User: How does this minibinder sit on its target, an ANTAR domain-containing protein from Arthrobacter?

Target: MGNNPDDTNRRGDPDDREDPADPDDAGTLDDDAALERVTERLREVTEKVEHLTMGIETRDVIGQAKGILMERYDLTGEQAFEVLASVSSTSNLKLRQVALDLVMTRTLPGLPEQ

Starting design: MTKEELKKELIRIYEGRGSSLEAFGMALYDLLYENAPGGYLSDEKEDLIDKLIASFGKDAYKEDMKIIEELVQ

Computed backbone of the complex, before any changes:
């Protein structure tokens, strides 16, 4: 009497054997759909992070370039920014690029190197 | 943000520009990066921002308004 009959076809038992034949079965994890949602969410988050990071990096590199000019030429922050903007205009380079070049090379932008 | 909303924000920054070139330039960069589709600001739009910075204090209102119109496209 102590054994569950395993196989009479008496299925009065509302068993949880999780029938995978129905994709609408709410009792099973929809693994492919869940993976697809997580993957898309990761892509969305990654794009947002890249967006914010690019803005932060631009502000940061301009700030570093300002610091170099302020120290080297005894300028205020406003004056240093004006120098960067002027060099950008005369060199036909983006302001971000002028700042990056100064930070990386410690030289005034617009002086070509081979 | 809609093109009309972006334009209004650009004009607000532009009209406040008399206080500081740095504040003006950085506000333009921040606004455009926050609203850049896909997280990238195109080379063309970066150039337009830099042109507004270069014209600071030069009474180039008509030219600057044309640049703002292009920025919102």
């Amino acid at each position: 009497m102590g054994n569950n009959p395993d196989d009479t076809n008496r299925r009065g038992d509302p068993d949880d054997r999780e029938d995978p034949a129905d994709p609408d079965d709410a009792g099973t994890l929809d693994d492919d759909a869940a993976l697809e949602r997580v993957t898309e969410r990761l892509r969305e988050v990654t794009e947002k992070v890249e967006h914010l990071t690019m803005g932060i990096e631009t502000r940061d590199v301009i700030g570093q370039a300002k610091g170099i000019l302020m120290e080297r030429y005894d300028l205020t922050g406003e004056q240093a920014f004006e120098v960067l903007a002027s060099v950008s205009s005369t060199s036909n380079l983006k302001l971000r690029q002028v700042a990056l070049d100064l930070v990386m090379t410690r030289t005034l932008p617009g002086l070509p190197e081979q | 943000m809609t093109k009309e909303e972006l334009k209004k924000e650009l004009i607000r920054i532009y009209e406040g520009r008399g206080s500081s070139l740095e504040a003006f330039g950085m506000a333009l960069y921040d606004l455009l990066y926050e609203n850049a589709p896909g997280g990238y600001l195109s080379d063309e739009k970066e150039d337009l921002i830099d042109k507004l910075i270069a014209s600071f204090g030069k009474d180039a209102y008509k030219e600057d308004m044309k640049i703002i119109e292009e920025l919102v496209q």

Model: All structures and outcomes here are computed predictions, not assay measurements. Binder helix 2 lies along a helical surface, with L21, E22 and M26 around target F81, and Y29 and Y33 against target T58. Helix 3 brings acidic side chains to target K94 and R96. This is the initial working design.

User: What happens with L21→A and E34→D in the binder?

Model: The variant ranks worse. Binder L21 rests against target F81 and E82, while binder E34 has no stable partner. Alanine may leave too little hydrophobic surface, but the variant has no reliable placement, and neither change is isolated.

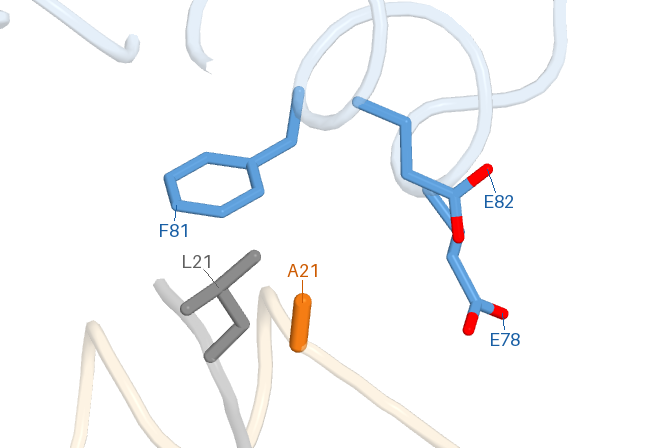
Binder L21→A, with the old side chain gray, the new one orange, and target E78, F81 and E82 blue. Throughout, dashed lines are the polar contacts of just the one model drawn; a bond that most other predictions lack is treated as absent in the text.

User: And L21→R with D43→E?

Model: Binding is predicted to weaken, and the pose is uncertain. Arginine brings charge beside target F81, while glutamate lengthens the side chain touching target K94. Either could disturb the fit.

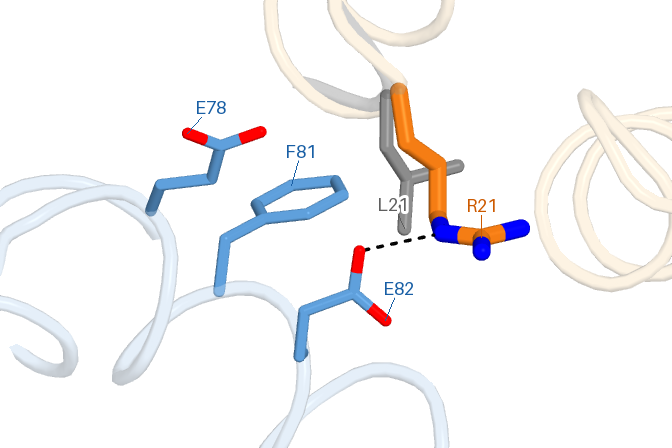
Binder L21→R beside target E78, F81 and E82.

User: What about E22→W with E46→D?

Model: This is a far poorer predicted binder, with no dependable pose. Binder E22 and E46 form salt bridges with target K66 and R96, respectively. Tryptophan cannot make the first, and the shorter aspartate may not reach the second.

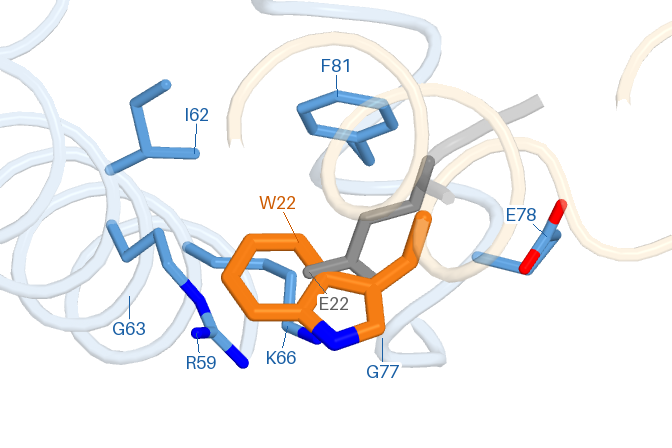
Binder E22→W among target residues including K66, E78 and F81.

User: How do M26→D and D43→E fare?

Model: They are predicted to impair binding, and no clear pose emerges. Binder M26 lies against target R59 and F81. Aspartate could complement the arginine but probably suits the aromatic ring poorly. The change beside target K94 may also contribute.

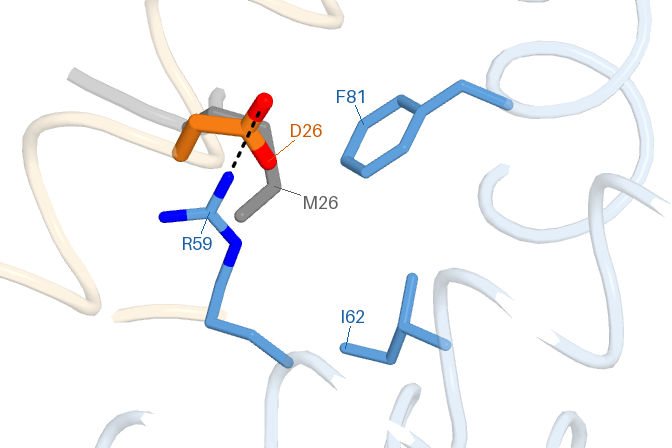
Binder M26→D near target R59, I62 and F81.

User: What about M26→Y with G38→R?

Model: This variant is predicted to bind far more tightly and becomes the working design. Binder Y26 keeps target R59 and F81 and adds I62, plausibly filling the space better. Binder R38 forms a salt bridge with target E47, where glycine had no lasting contact.

Binder L41 also gains target M54, though binder Y29 and I53 lose their packing. The credit cannot be divided between the changes.

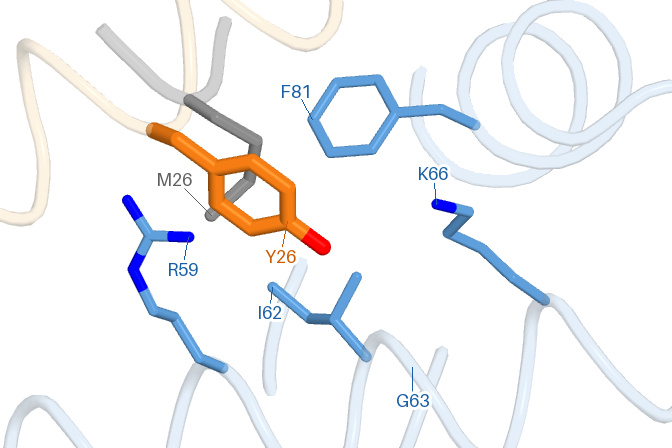
Binder M26→Y with target residues including R59, I62 and F81.

User: And Y26→E with E46→K?

Model: The pair ranks far worse and cannot be placed reliably. Glutamate removes the ring lying against target R59, I62 and F81. Lysine puts positive charge beside target K94 and R96, probably turning attraction into repulsion.

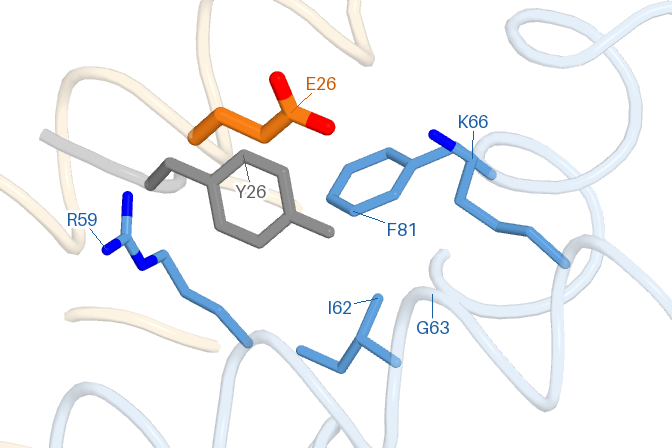
Binder Y26→E with target residues including R59, I62 and F81.

User: What do Y33→F and R38→G do?

Model: They are predicted to impair binding greatly. Binder F33 still meets target M54 and G55 but lacks the hydroxyl that bonds to target T58. Glycine gives up the bridge to target E47 and only grazes H51, while binder L41 loses target M54. The loop may have lost an anchor.

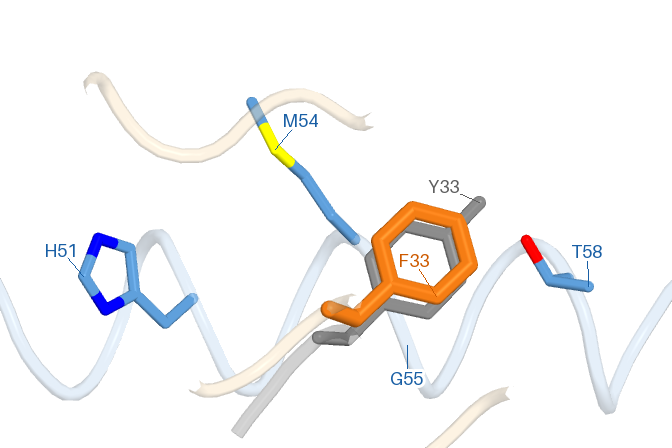
Binder Y33→F beside target H51, M54, G55 and T58.

User: How about S20→H alone?

Model: Predicted binding is much weaker. Binder S20 hydrogen-bonds to target E78, which histidine scarcely reaches, suggesting that a small hydroxyl fits better just before helix 2. Binder R38 and L41 also lose packing, and gains at target K66 and H51 apparently do not compensate.

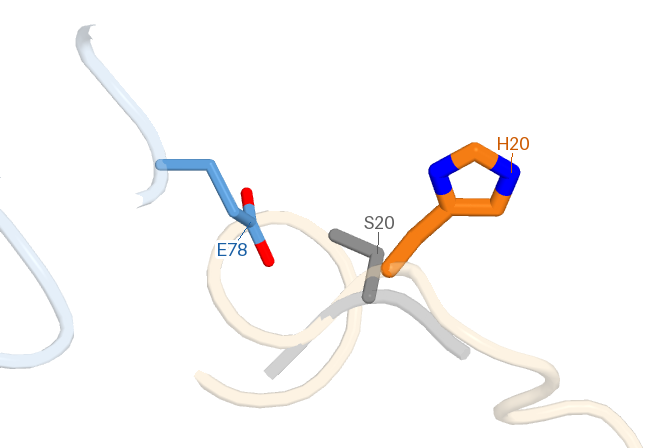
Binder S20→H beside target E78.

User: And L41→I with E46→P?

Model: The variant ranks far worse, with its placement unresolved. Proline removes the charge that pairs with target R96 and may distort helix 3. Isoleucine also reshapes the side chain resting on target M54.

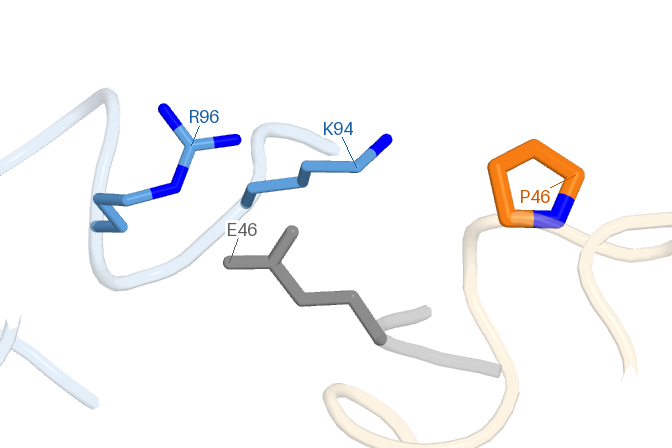
Binder E46→P near target K94 and R96, with the variant overlaid on the earlier design's pose.

User: What does E34→H do?

Model: It is predicted to improve binding and joins the working design. Both side chains lie against target L52, and binder Y29 gains contact with target L95. A largely neutral ring may be a better neighbor for leucine than a carboxylate.

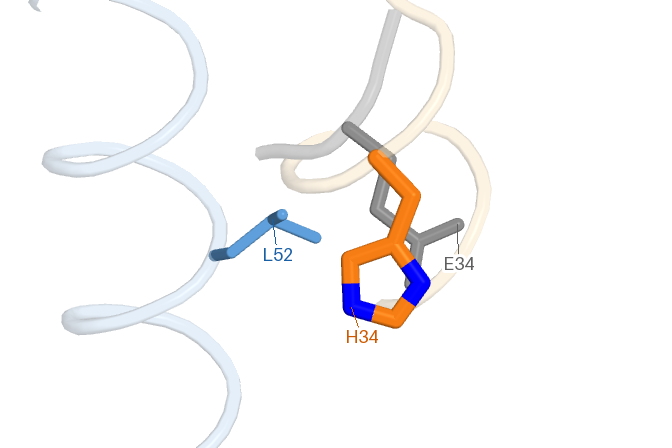
Binder E34→H beside target L52.

User: What about Y26→D with R38→L?

Model: This is a much poorer predicted binder, lacking a trustworthy pose. In the working design, Y26 meets target R59 and F81, while R38 now bridges to target E40 and lies against E44. Losing the ring and the positive charge probably weakens both patches.

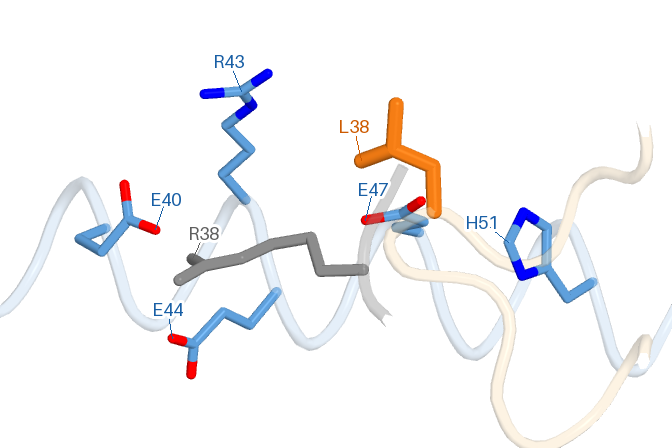
Binder R38→L near target E40, E44 and E47, with the variant overlaid on the earlier design's pose.

User: And S20→K with L21→R?

Model: They rank far worse, leaving the pose in doubt. Positive charges might seem suited to target E78 and E82, but they replace serine's hydrogen bond to E78 and leucine's packing against F81 and E82. Shape appears to matter more here than opposite charge.

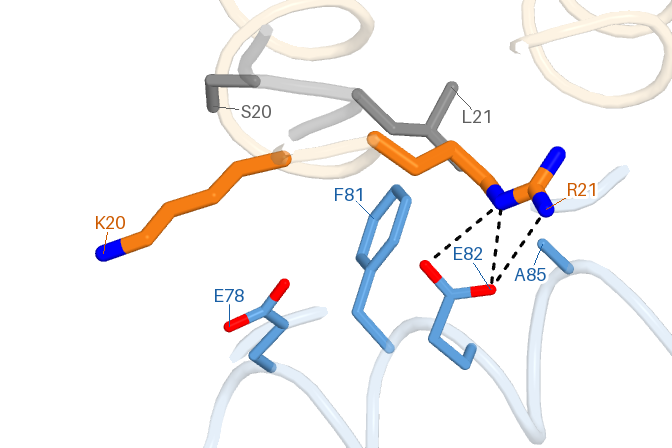
Binder S20→K and L21→R near target E78, F81, E82 and A85.

User: How do R38→G and D43→E fare?

Model: The variant is predicted to bind far more weakly. Binder E43 still touches target K94, though the backbone hydrogen bond goes. Glycine loses target E40 and E44, and binder Y29, Y33 and H34 each lose packing, suggesting that R38 steadies the wider interface.

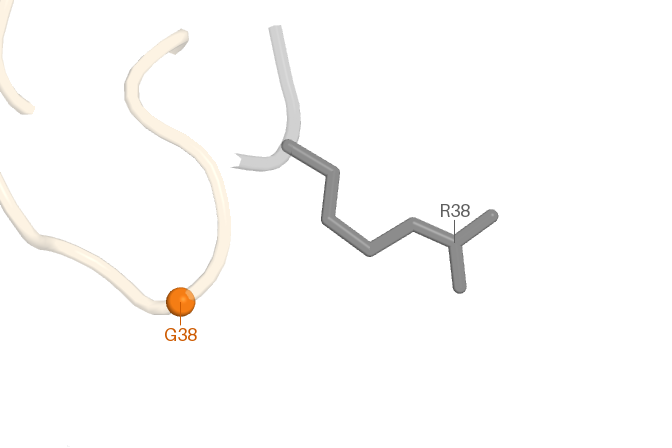
Binder R38→G, with the old binder overlaid on the new pose and no target residue near enough to draw.

User: What about G25→Y with Y33→H?

Model: Together they are predicted to impair binding. Binder Y25 reaches target I62, F81 and L95, where glycine only brushes F81. However, H33 largely loses tyrosine's contacts with target M54, G55 and T58. The binder shifts and loses its hydrogen bonds to target E78, which may outweigh new contacts, including those at target K66 and T58.

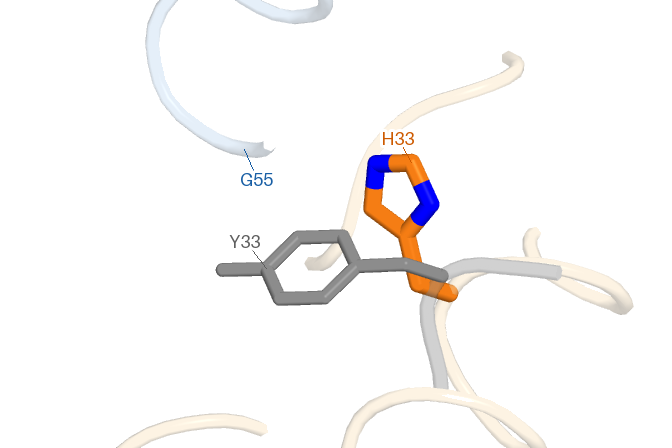
Binder Y33→H near target G55, with the old binder overlaid on the new pose.

User: And L21→M with L31→V?

Model: This is a better predicted binder, so both changes enter the working design. Binder M21 keeps leucine's contacts with target E78, F81 and E82, while V31, like L31, has no regular target partner. Binder E22 gains packing against target K66, and binder I53 against target F81. Flexible methionine may settle better, though valine could act indirectly.

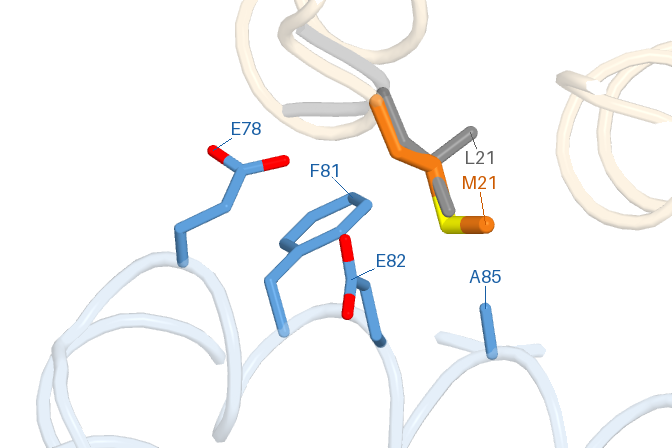
Binder L21→M near target E78, F81, E82 and A85.

User: What do L41→I and D43→S do?

Model: Predicted binding falls sharply. Isoleucine loses leucine's contacts with target H51 and M54, perhaps because it branches closer to the backbone. Serine hydrogen-bonds to target K94 but removes a negative charge. Binder Y26 also loses target F81, and binder Y33 its bond to target T58.

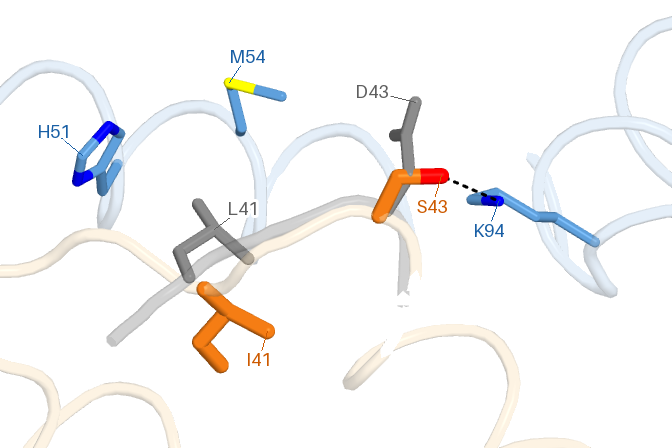
Binder L41→I and D43→S with target H51, M54 and K94.

User: How about Y33→F with D43→E?

Model: The variant ranks about the same, and the working design stays. Binder F33 trades the hydrogen bond to target T58 for packing, joined by binder Y29, and E43 adds a salt bridge to target K94. Unless these changes offset each other, this points to R38→G as the main cost when each was paired with it.

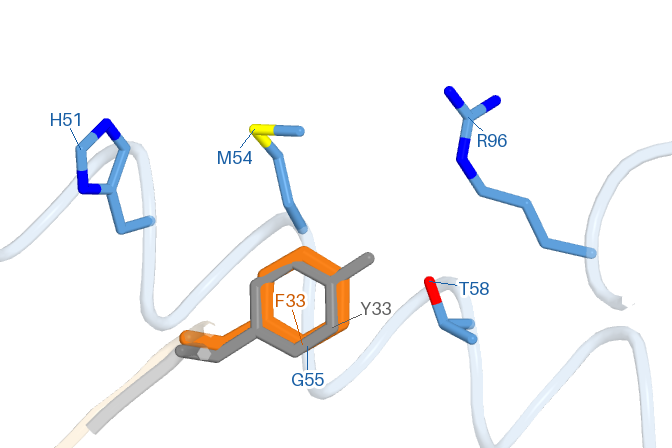
Binder Y33→F with target residues including M54, G55 and T58.

User: And M21→V?

Model: It ranks far worse and yields no convincing pose. Valine is hydrophobic too, but may be too short to cover target F81 and E82 as methionine and leucine do. It is also less favorable in a helix.

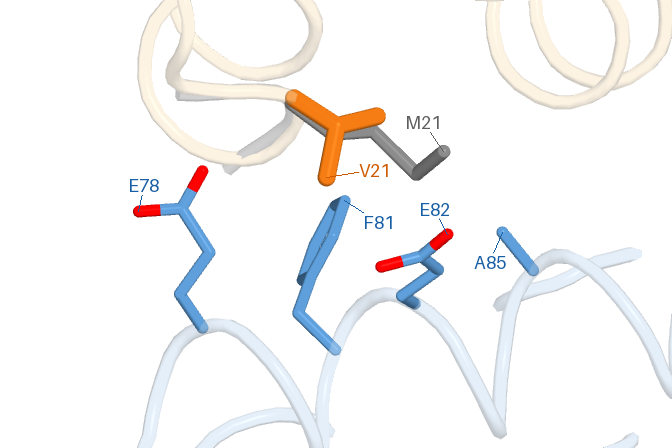
Binder M21→V near target E78, F81, E82 and A85.

User: Which design is best overall?

Model: The one carrying L21→M, M26→Y, L31→V, E34→H and G38→R. It ranks far better than the start, and its interface is confidently predicted.

Final design: MTKEELKKELIRIYEGRGSSMEAFGYALYDVLYHNAPRGYLSDEKEDLIDKLIASFGKDAYKEDMKIIEELVQ

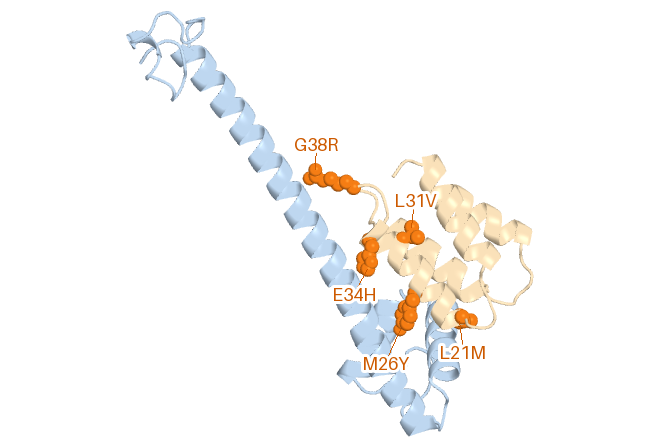
The whole final complex, with the target pale blue, the binder pale orange, and side chains that differ from the start as orange spheres.

User: What does this target want from a binder?

Model: The predictions favor hydrophobic cover around target F81, from methionine or leucine at binder position 21 and tyrosine at 26, with binder S20 bonding to target E78. Further along, they favor tyrosine or phenylalanine at 33, histidine at 34 against target L52, and leucine at 41 against target H51 and M54.

Charges complete the modelled interface. Binder E22, D30, E46 and D47 pair with target K66, R59, R96 and K94, respectively, while binder R38 reaches target E40 and E47.

In the binder, the predictions argue against short or charged residues at 21, acids at 26, bulky residues at 20, isoleucine at 41, and replacing E22, R38 or E46. Most of these lessons rest on paired changes, so the evidence is most direct at positions 20, 21 and 34.